# Designing a minibinder against a Paenibacillus ankyrin repeat protein

The target, from an ankyrin repeat domain-containing protein of Paenibacillus selenitireducens: MPVGNAHGDLERIKQLLDQEPGLINASWDWGNGDWETALGATAHMGRKDIASFLLSKGARIDLFATAMLGKIDIVIAMLTDNPNLKHSLGPHGIPLINHAEAGGDDSLTVVEYLRQ

The starting binder, 77 residues long: SPEKYAELMAILLLAGPLIERRAKRSGKESAAESFRKYVKKTGERARRLFKENADDDDFVKLFKEFEEVADEVLKRL

Folding the sequences together gives this model.
């Protein structure tokens, strides 16, 4: 039971992408327009390891993942271009600042920026 | 745990479209539709387990159930 359990979960994701590389940006409609990608799920849950792996395979980075990952320069650039993005909602209606909070200590600068 | 929930959701969001796409390519639209409904139900179960603060063993069990169903669908394509 424990053999490969933790390692198998990430390895399973790798295996699925090896089978169908085009799935990296697939989106799933949970209903009523609540669309989610694998990157989006890992972003609002703060799973940096899975999110970083997906990005290395070509996942489209977005504002929510950049906030979770603490990429302050990208967040500033996007909000400077369009300040209304500060109040954006991600999958399941989860606000941008909650994604930043999911990133923990690495994203404190983003959290503080969003609170201004 | 949030970690296991995130892992399961990532797997569902990759495996779901993979199997649905293959079923459609094989001309098996009814199987594709049934599998899509199953993925949605599995995601709802995972979200419920997360809200209930379930043990990681519960997430592993759900994943194993999903794997068995997914493998069976793939064999029949």
């Amino acid at each position: 039971m424990p053999v490969g359990n933790a390692h198998g979960d990430l390895e399973r994701i790798k295996q699925l992408l090896d089978q169908e590389p085009g799935l990296i940006n697939a989106s799933w409609d949970w209903g009523n327009g609540d669309w989610e990608t694998a990157l989006g799920a890992t972003a609002h849950m703060g799973r940096k390891d899975i999110a970083s792996f997906l990005l290395s395979k070509g996942a489209r980075i977005d504002l929510f993942a950049t906030a979770m990952l603490g990429k302050i320069d990208i967040v500033i650039a996007m909000l400077t271009d369009n300040p209304n993005l500060k109040h954006s909602l991600g999958p399941h209606g989860i606000p941008l600042i909650n994604h930043a909070e999911a990133g923990g200590d690495d994203s404190l600068t983003v959290v503080e920026y969003l609170r201004q | 745990s949030p970690e296991k929930y995130a892992e399961l959701m990532a797997i569902l969001l990759l495996a779901g479209p993979l199997i649905e796409r293959r079923a459609k390519r094989s001309g098996k639209e009814s199987a594709a539709e049934s599998f899509r409904k199953y993925v949605k139900k599995t995601g709802e179960r995972a979200r419920r387990l997360f809200k209930e603060n379930a043990d990681d063993d519960d997430f592993v069990k759900l994943f194993k159930e999903f794997e068995e169903v997914a493998d069976e669908v793939l064999k029949r394509l």

The target site combines a hydrophobic helical surface (Ile13, Leu16, Leu23, Ala38, Met45) with two strand tryptophans, Trp28 and Trp30, and the charged Asp9, Arg12, Glu20 and Arg47. Helix 1 of the binder makes most of the starting contacts.

All structures and outcomes here are computed from models of the interface, not measured. Each candidate makes substitutions in the parent, the best binder so far.

## Glu67→Ile

Q: Glu67, in helix 3, forms a salt bridge with target Arg12. What happens with isoleucine there?

A: Computed binding is about the same, and the parent stays. Ile67 packs against target Arg12, suggesting the salt bridge is replaceable.

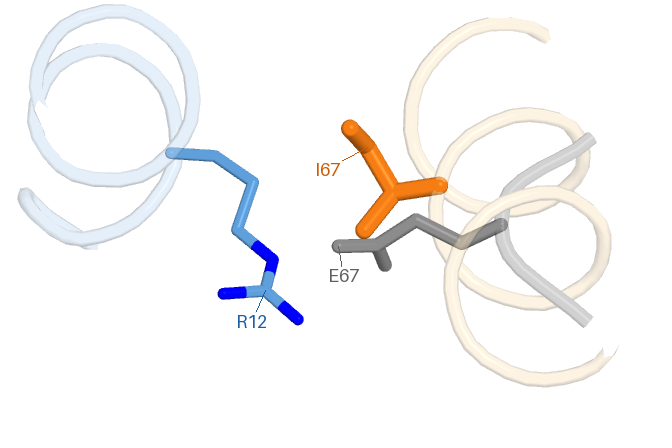
Glu67→Ile beside target Arg12, with the old side chain gray, the new one orange and the target blue. The close-ups each come from a single predicted structure, whose polar contacts are dashed; the text goes by what most predictions agree on, which may be fewer bonds.

## Gly16→Leu + Glu67→Trp

Q: Gly16, in helix 1, grazes target Trp28, and Glu67 pairs with target Arg12. What if both grow?

A: The pair is expected to hurt and is dropped. No reliable binding pose emerges; either larger side chain might crowd the fit.

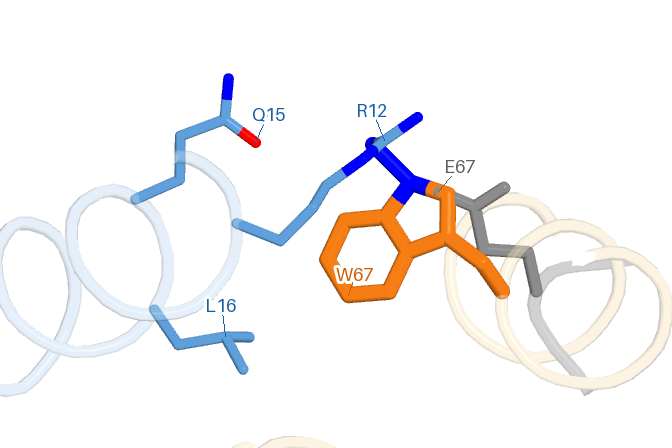
Glu67→Trp with target Arg12, Gln15 and Leu16.

## Glu3→Trp + Leu13→Trp

Q: In helix 1, Glu3's backbone hydrogen-bonds to target Arg47, while Leu13 nestles among target Trp28, Trp30, Glu36, Thr37 and Ala38. How do two tryptophans fare?

A: They come out behind in the prediction, with the binder's placement uncertain. Leu13's niche may be too small for an indole ring.

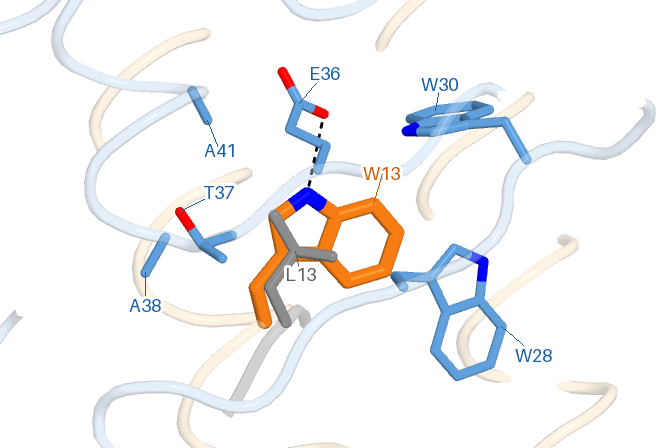
Leu13→Trp among target Trp28, Trp30 and Ala38.

## Ala6→Glu + Phe50→Trp

Q: Ala6 (helix 1) touches target Met45 and Arg47, and Phe50 (helix 2) meets that same methionine. What do glutamate and tryptophan do?

A: They are predicted to destabilize the complex, and no dependable pose results. Burying a charge could be responsible, as could the larger ring.

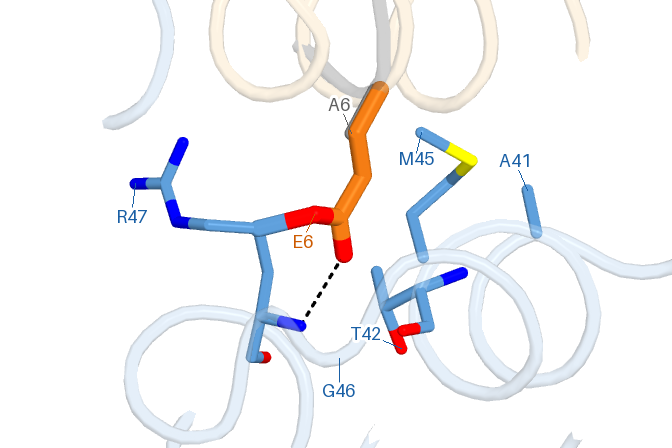
Ala6→Glu near target Thr42, Met45 and Arg47.

## Leu18→Ala + Arg25→Ala

Q: In helix 1, Leu18 rests against target Glu20 and Leu23, and Arg25 just reaches that glutamate. What follows from trimming both?

A: Computed binding goes down and the docking becomes uncertain. Losing Leu18's packing is a plausible cause, though it is not isolated.

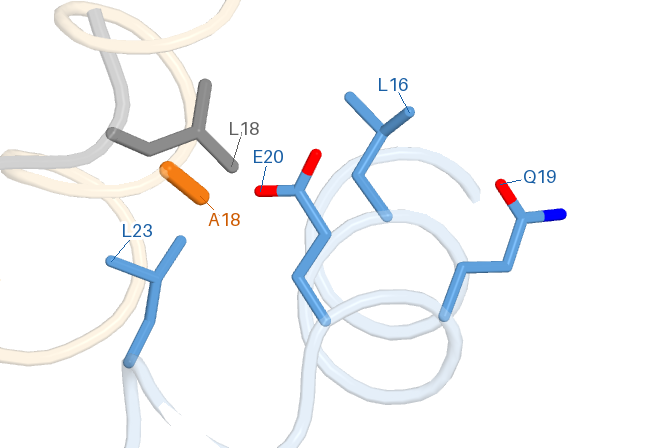
Leu18→Ala with target Leu16, Glu20 and Leu23.

## Lys4→Ala + Lys40→His

Q: Lys4 (helix 1) forms a salt bridge with target Asp9, and Lys40 (helix 2) brushes target Trp30. What does replacing both do?

A: The predicted effect is neutral, so neither is kept. Ala4 loses its bridge, while His40 lies against target Trp30 and hydrogen-bonds to its backbone. Loss and gain may cancel.

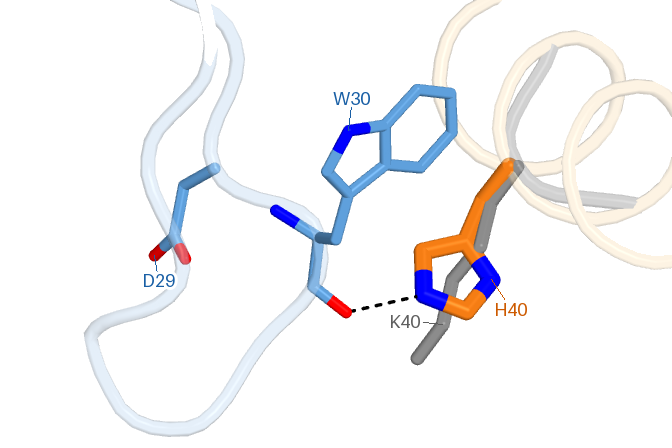
Lys40→His beside target Asp29 and Trp30.

## Arg25→Trp + Arg47→Tyr

Q: Binder Arg25 skims target Glu20, and binder Arg47 (helix 2) leans on target His92. How do aromatics compare?

A: They come out level in the prediction, leaving the parent in place. Neither ring holds a steady target contact, so both positions seem peripheral.

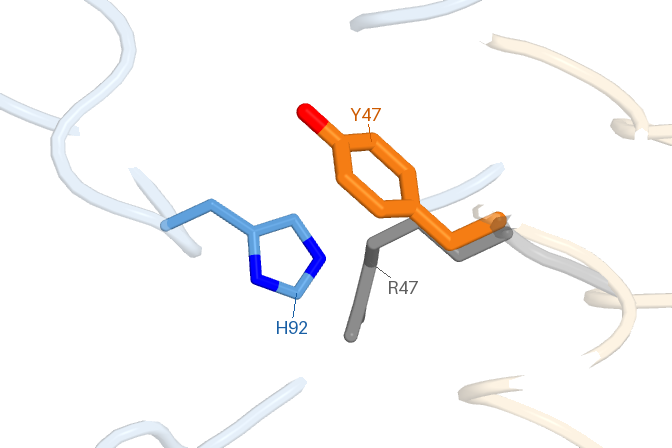
Binder Arg47→Tyr with target His92.

## Leu14→Tyr

Q: Leu14, midway along helix 1, sits among target Ile13, Leu16, Leu23 and Ala38. What does tyrosine do here?

A: It is predicted to destabilize the complex severely, leaving no trustworthy pose. This nonpolar pocket probably cannot accommodate the larger ring and its hydroxyl.

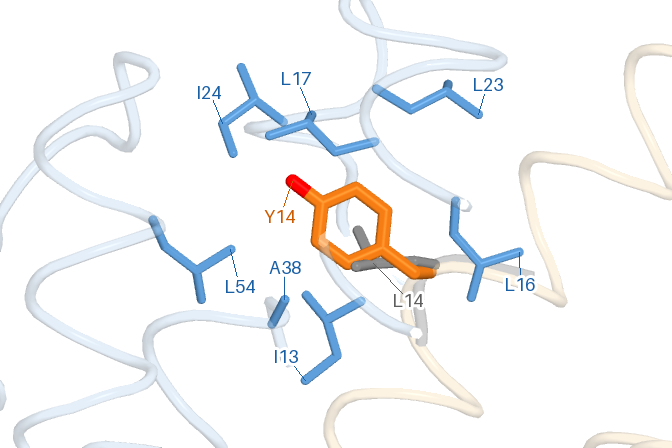
Leu14→Tyr among target Ile13, Leu16, Leu23 and Ala38.

## Glu3→Leu

Q: Glu3 meets target Arg47 through packing and a backbone hydrogen bond. Does its charge matter?

A: Computed binding hardly moves, and the parent remains. Leu3 keeps both contacts, which makes sense because neither requires a carboxylate.

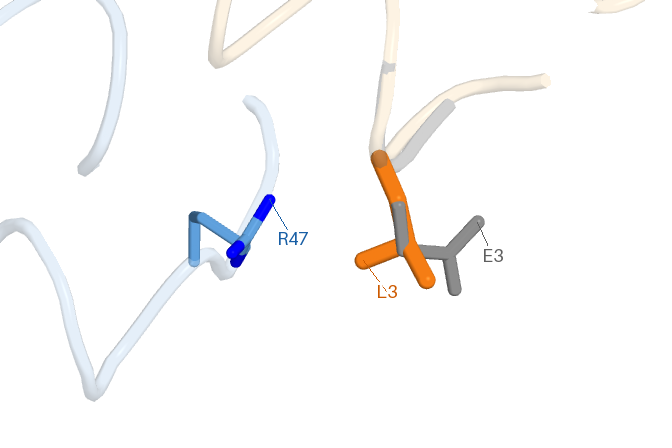
Glu3→Leu beside target Arg47.

## Asp57→Ser

Q: Asp57, in helix 3, has no lasting contact with the target. What does serine change?

A: It is expected neither to help nor to hurt, and is not kept. Ser57 likewise finds no steady partner on the target.

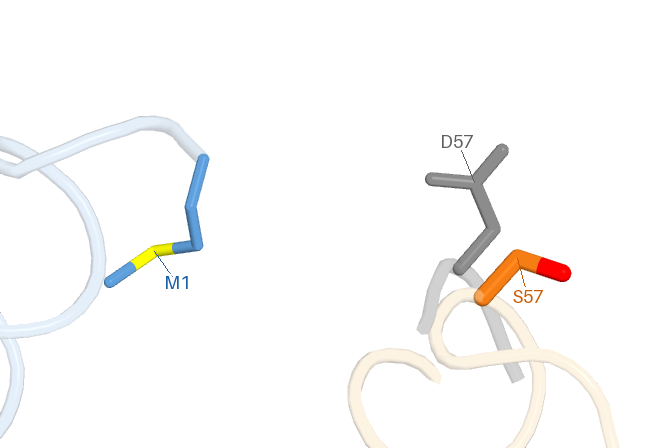
Asp57→Ser shown with target Met1.

## Leu13→Ala + Leu18→Gly

Q: Leu13 lies against both target tryptophans, and Leu18 against target Glu20 and Leu23. What if both shrink?

A: The predicted effect is negative, with no well-defined docking. Both substitutions remove hydrophobic surface, and glycine may also loosen the helix.

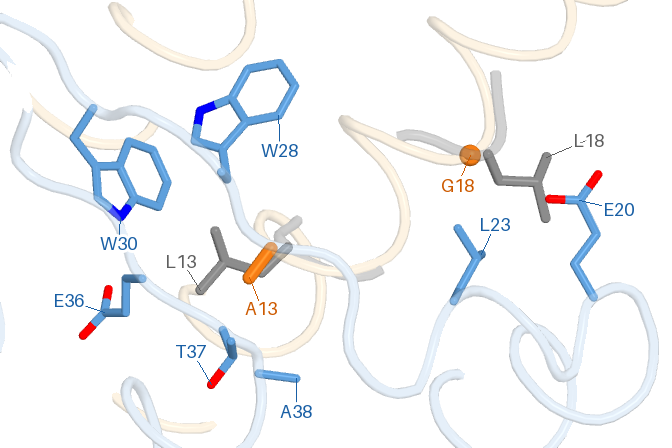
Leu13→Ala + Leu18→Gly with target Glu20, Leu23, Trp28 and Trp30.

## Ala10→Ile

Q: Ala10, in helix 1, makes only glancing contact with target Ile13, Ala38, Thr42 and Ile50. How does isoleucine fare?

A: Computed binding goes up sharply, and this candidate becomes the parent. Ile10 packs against target Ile13, Thr42 and Ile50, probably filling a hollow that alanine leaves empty. Binder Leu12 and Val39 also gain contact with target Trp30, while Phe50 loses target Met45.

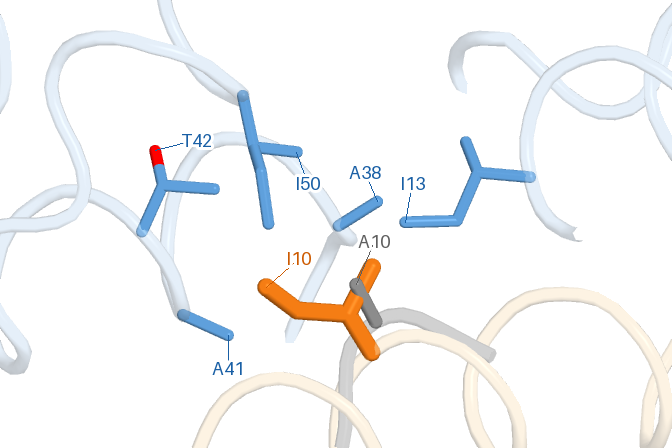
Ala10→Ile among target Ile13, Thr42 and Ile50.

## Glu7→Phe + Ile19→Trp

Q: In helix 1, Glu7 forms a salt bridge with target Arg47 but lies near the like-charged target Asp9; Ile19 grazes target Met1. What do aromatics bring?

A: They are expected to hurt badly, and the binder cannot be placed reliably. The lost bridge or added bulk may outweigh any relief from repulsion.

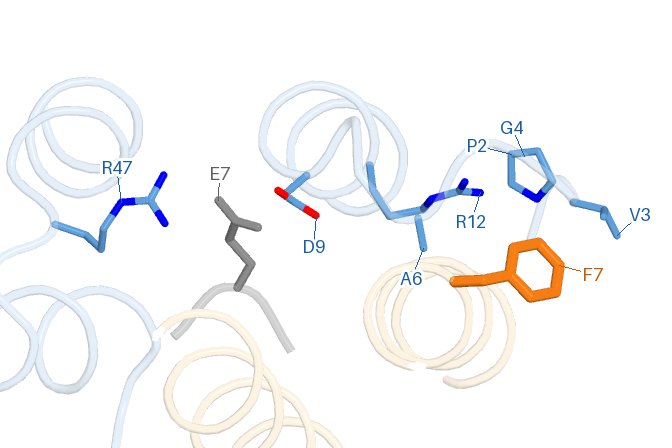
Glu7→Phe laid onto the parent's pose, near target Asp9, Arg12 and Arg47.

## Ala6→Ser + Ala70→His

Q: Ala6 now rests on target Met45, and Ala70 (helix 3) scarcely reaches target Met1. What if both turn polar?

A: The pair is predicted to stabilize the complex and joins Ile10 in the parent. Ser6 hydrogen-bonds to target Arg47 and His70 to target Arg12, which also gains a salt bridge with binder Asp71. Both arginines apparently welcome polar partners, though either substitution could supply the benefit.

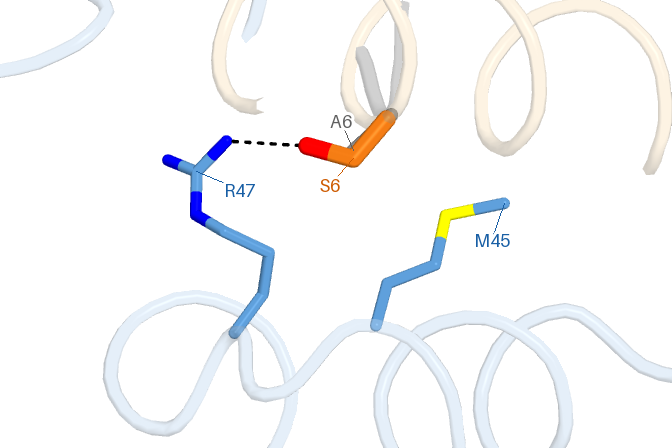
Ala6→Ser beside target Met45 and Arg47.

## Pro17→Leu + Lys40→Asn

Q: Pro17 (helix 1) touches target Ala26 and Trp28, and Lys40 now lies against target Trp30. What do leucine and asparagine do?

A: They come out ahead in the prediction, and both carry forward. Leu17 keeps proline's contacts and adds target Leu23. Asn40 hydrogen-bonds to target Trp28 and the backbone of target Asp29 and Trp30, while binder Asp71 loses its bridge. Fuller packing, a more regular helix or the new hydrogen bonds could each contribute.

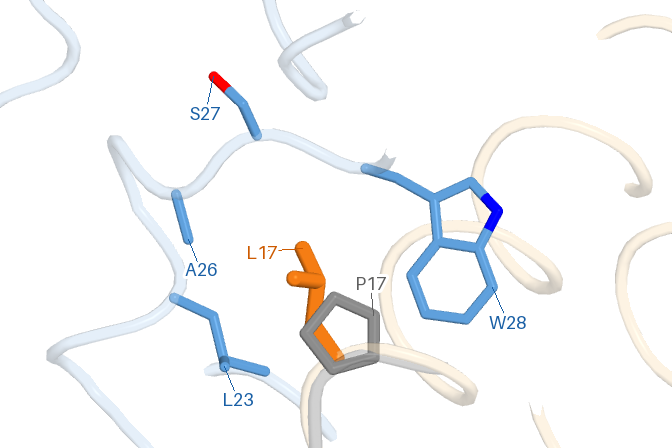
Pro17→Leu with target Leu23, Ala26 and Trp28.

## Arg22→Leu + Asp71→Glu

Q: Arg22 (helix 1) pairs with target Glu20 and hydrogen-bonds to the backbone of target Gln19; Asp71 (helix 3) brushes target Arg12. What does changing both do?

A: Computed binding holds about steady, so the parent stays. Leu22 gives up both polar links, and Glu71 only skims target Arg12. The contacts do not explain why this costs so little.

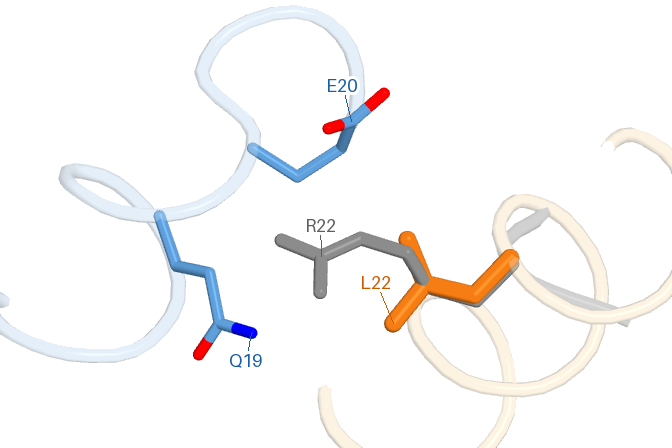
Arg22→Leu beside target Gln19 and Glu20.

## Ile10→Arg + Arg36→Trp

Q: Ile10 contacts target Ile13 and Ile50. Arg36 (helix 2) lies on target Trp28 and hydrogen-bonds to the backbone of target Asp29. How do arginine and tryptophan fare?

A: The predicted effect is strongly negative, with no convincing pose. A charge in the hydrophobic hollow is the likely cause, although Trp36 may share the blame.

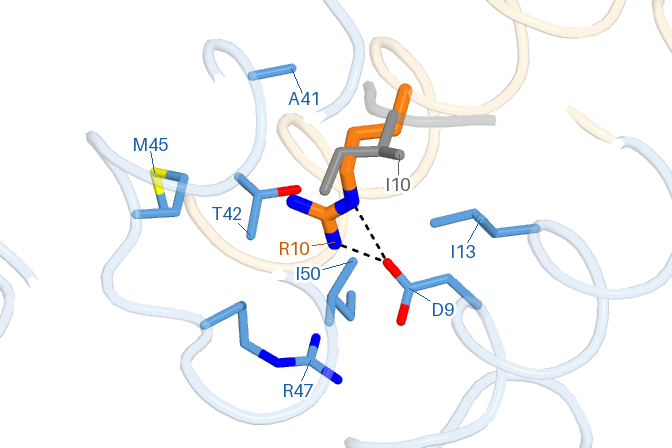
Ile10→Arg among target Ile13, Thr42 and Ile50.

## The final design

The best design carries Ala6→Ser + Ala10→Ile + Pro17→Leu + Lys40→Asn + Ala70→His. It comes out far ahead of the start in the prediction, with a confidently modelled interface.

Its sequence: SPEKYSELMIILLLAGLLIERRAKRSGKESAAESFRKYVNKTGERARRLFKENADDDDFVKLFKEFEEVHDEVLKRL

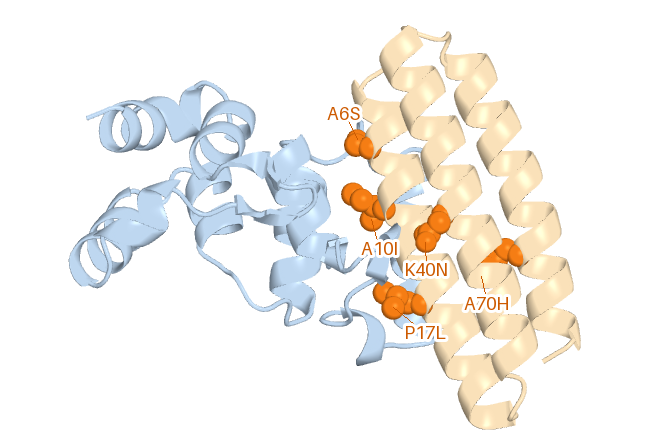
The final complex, with the target pale blue, the binder pale orange and the substituted side chains as orange spheres.

## What this target wants

The predictions favor an aliphatic stripe along binder helix 1. The clearest evidence, from single substitutions, supports isoleucine at 10, reaching target Ile13 and Ile50, and leucine at 14. Paired substitutions also point to leucines at 13, 17 and 18.

Around that stripe, they favor hydrogen-bonding side chains: Ser6 for target Arg47, His70 for target Arg12, and Asn40 for the target's Trp28–Trp30 strand, though none is tested alone. Binder positions 3, 47, 57 and 67 each tolerate at least one replacement.

The predictions argue most directly against tyrosine at 14. Less certainly, they discourage charge at 6 or 10, enlarging or shrinking Leu13, trimming Leu18, and trading Glu7's salt bridge for an aromatic ring.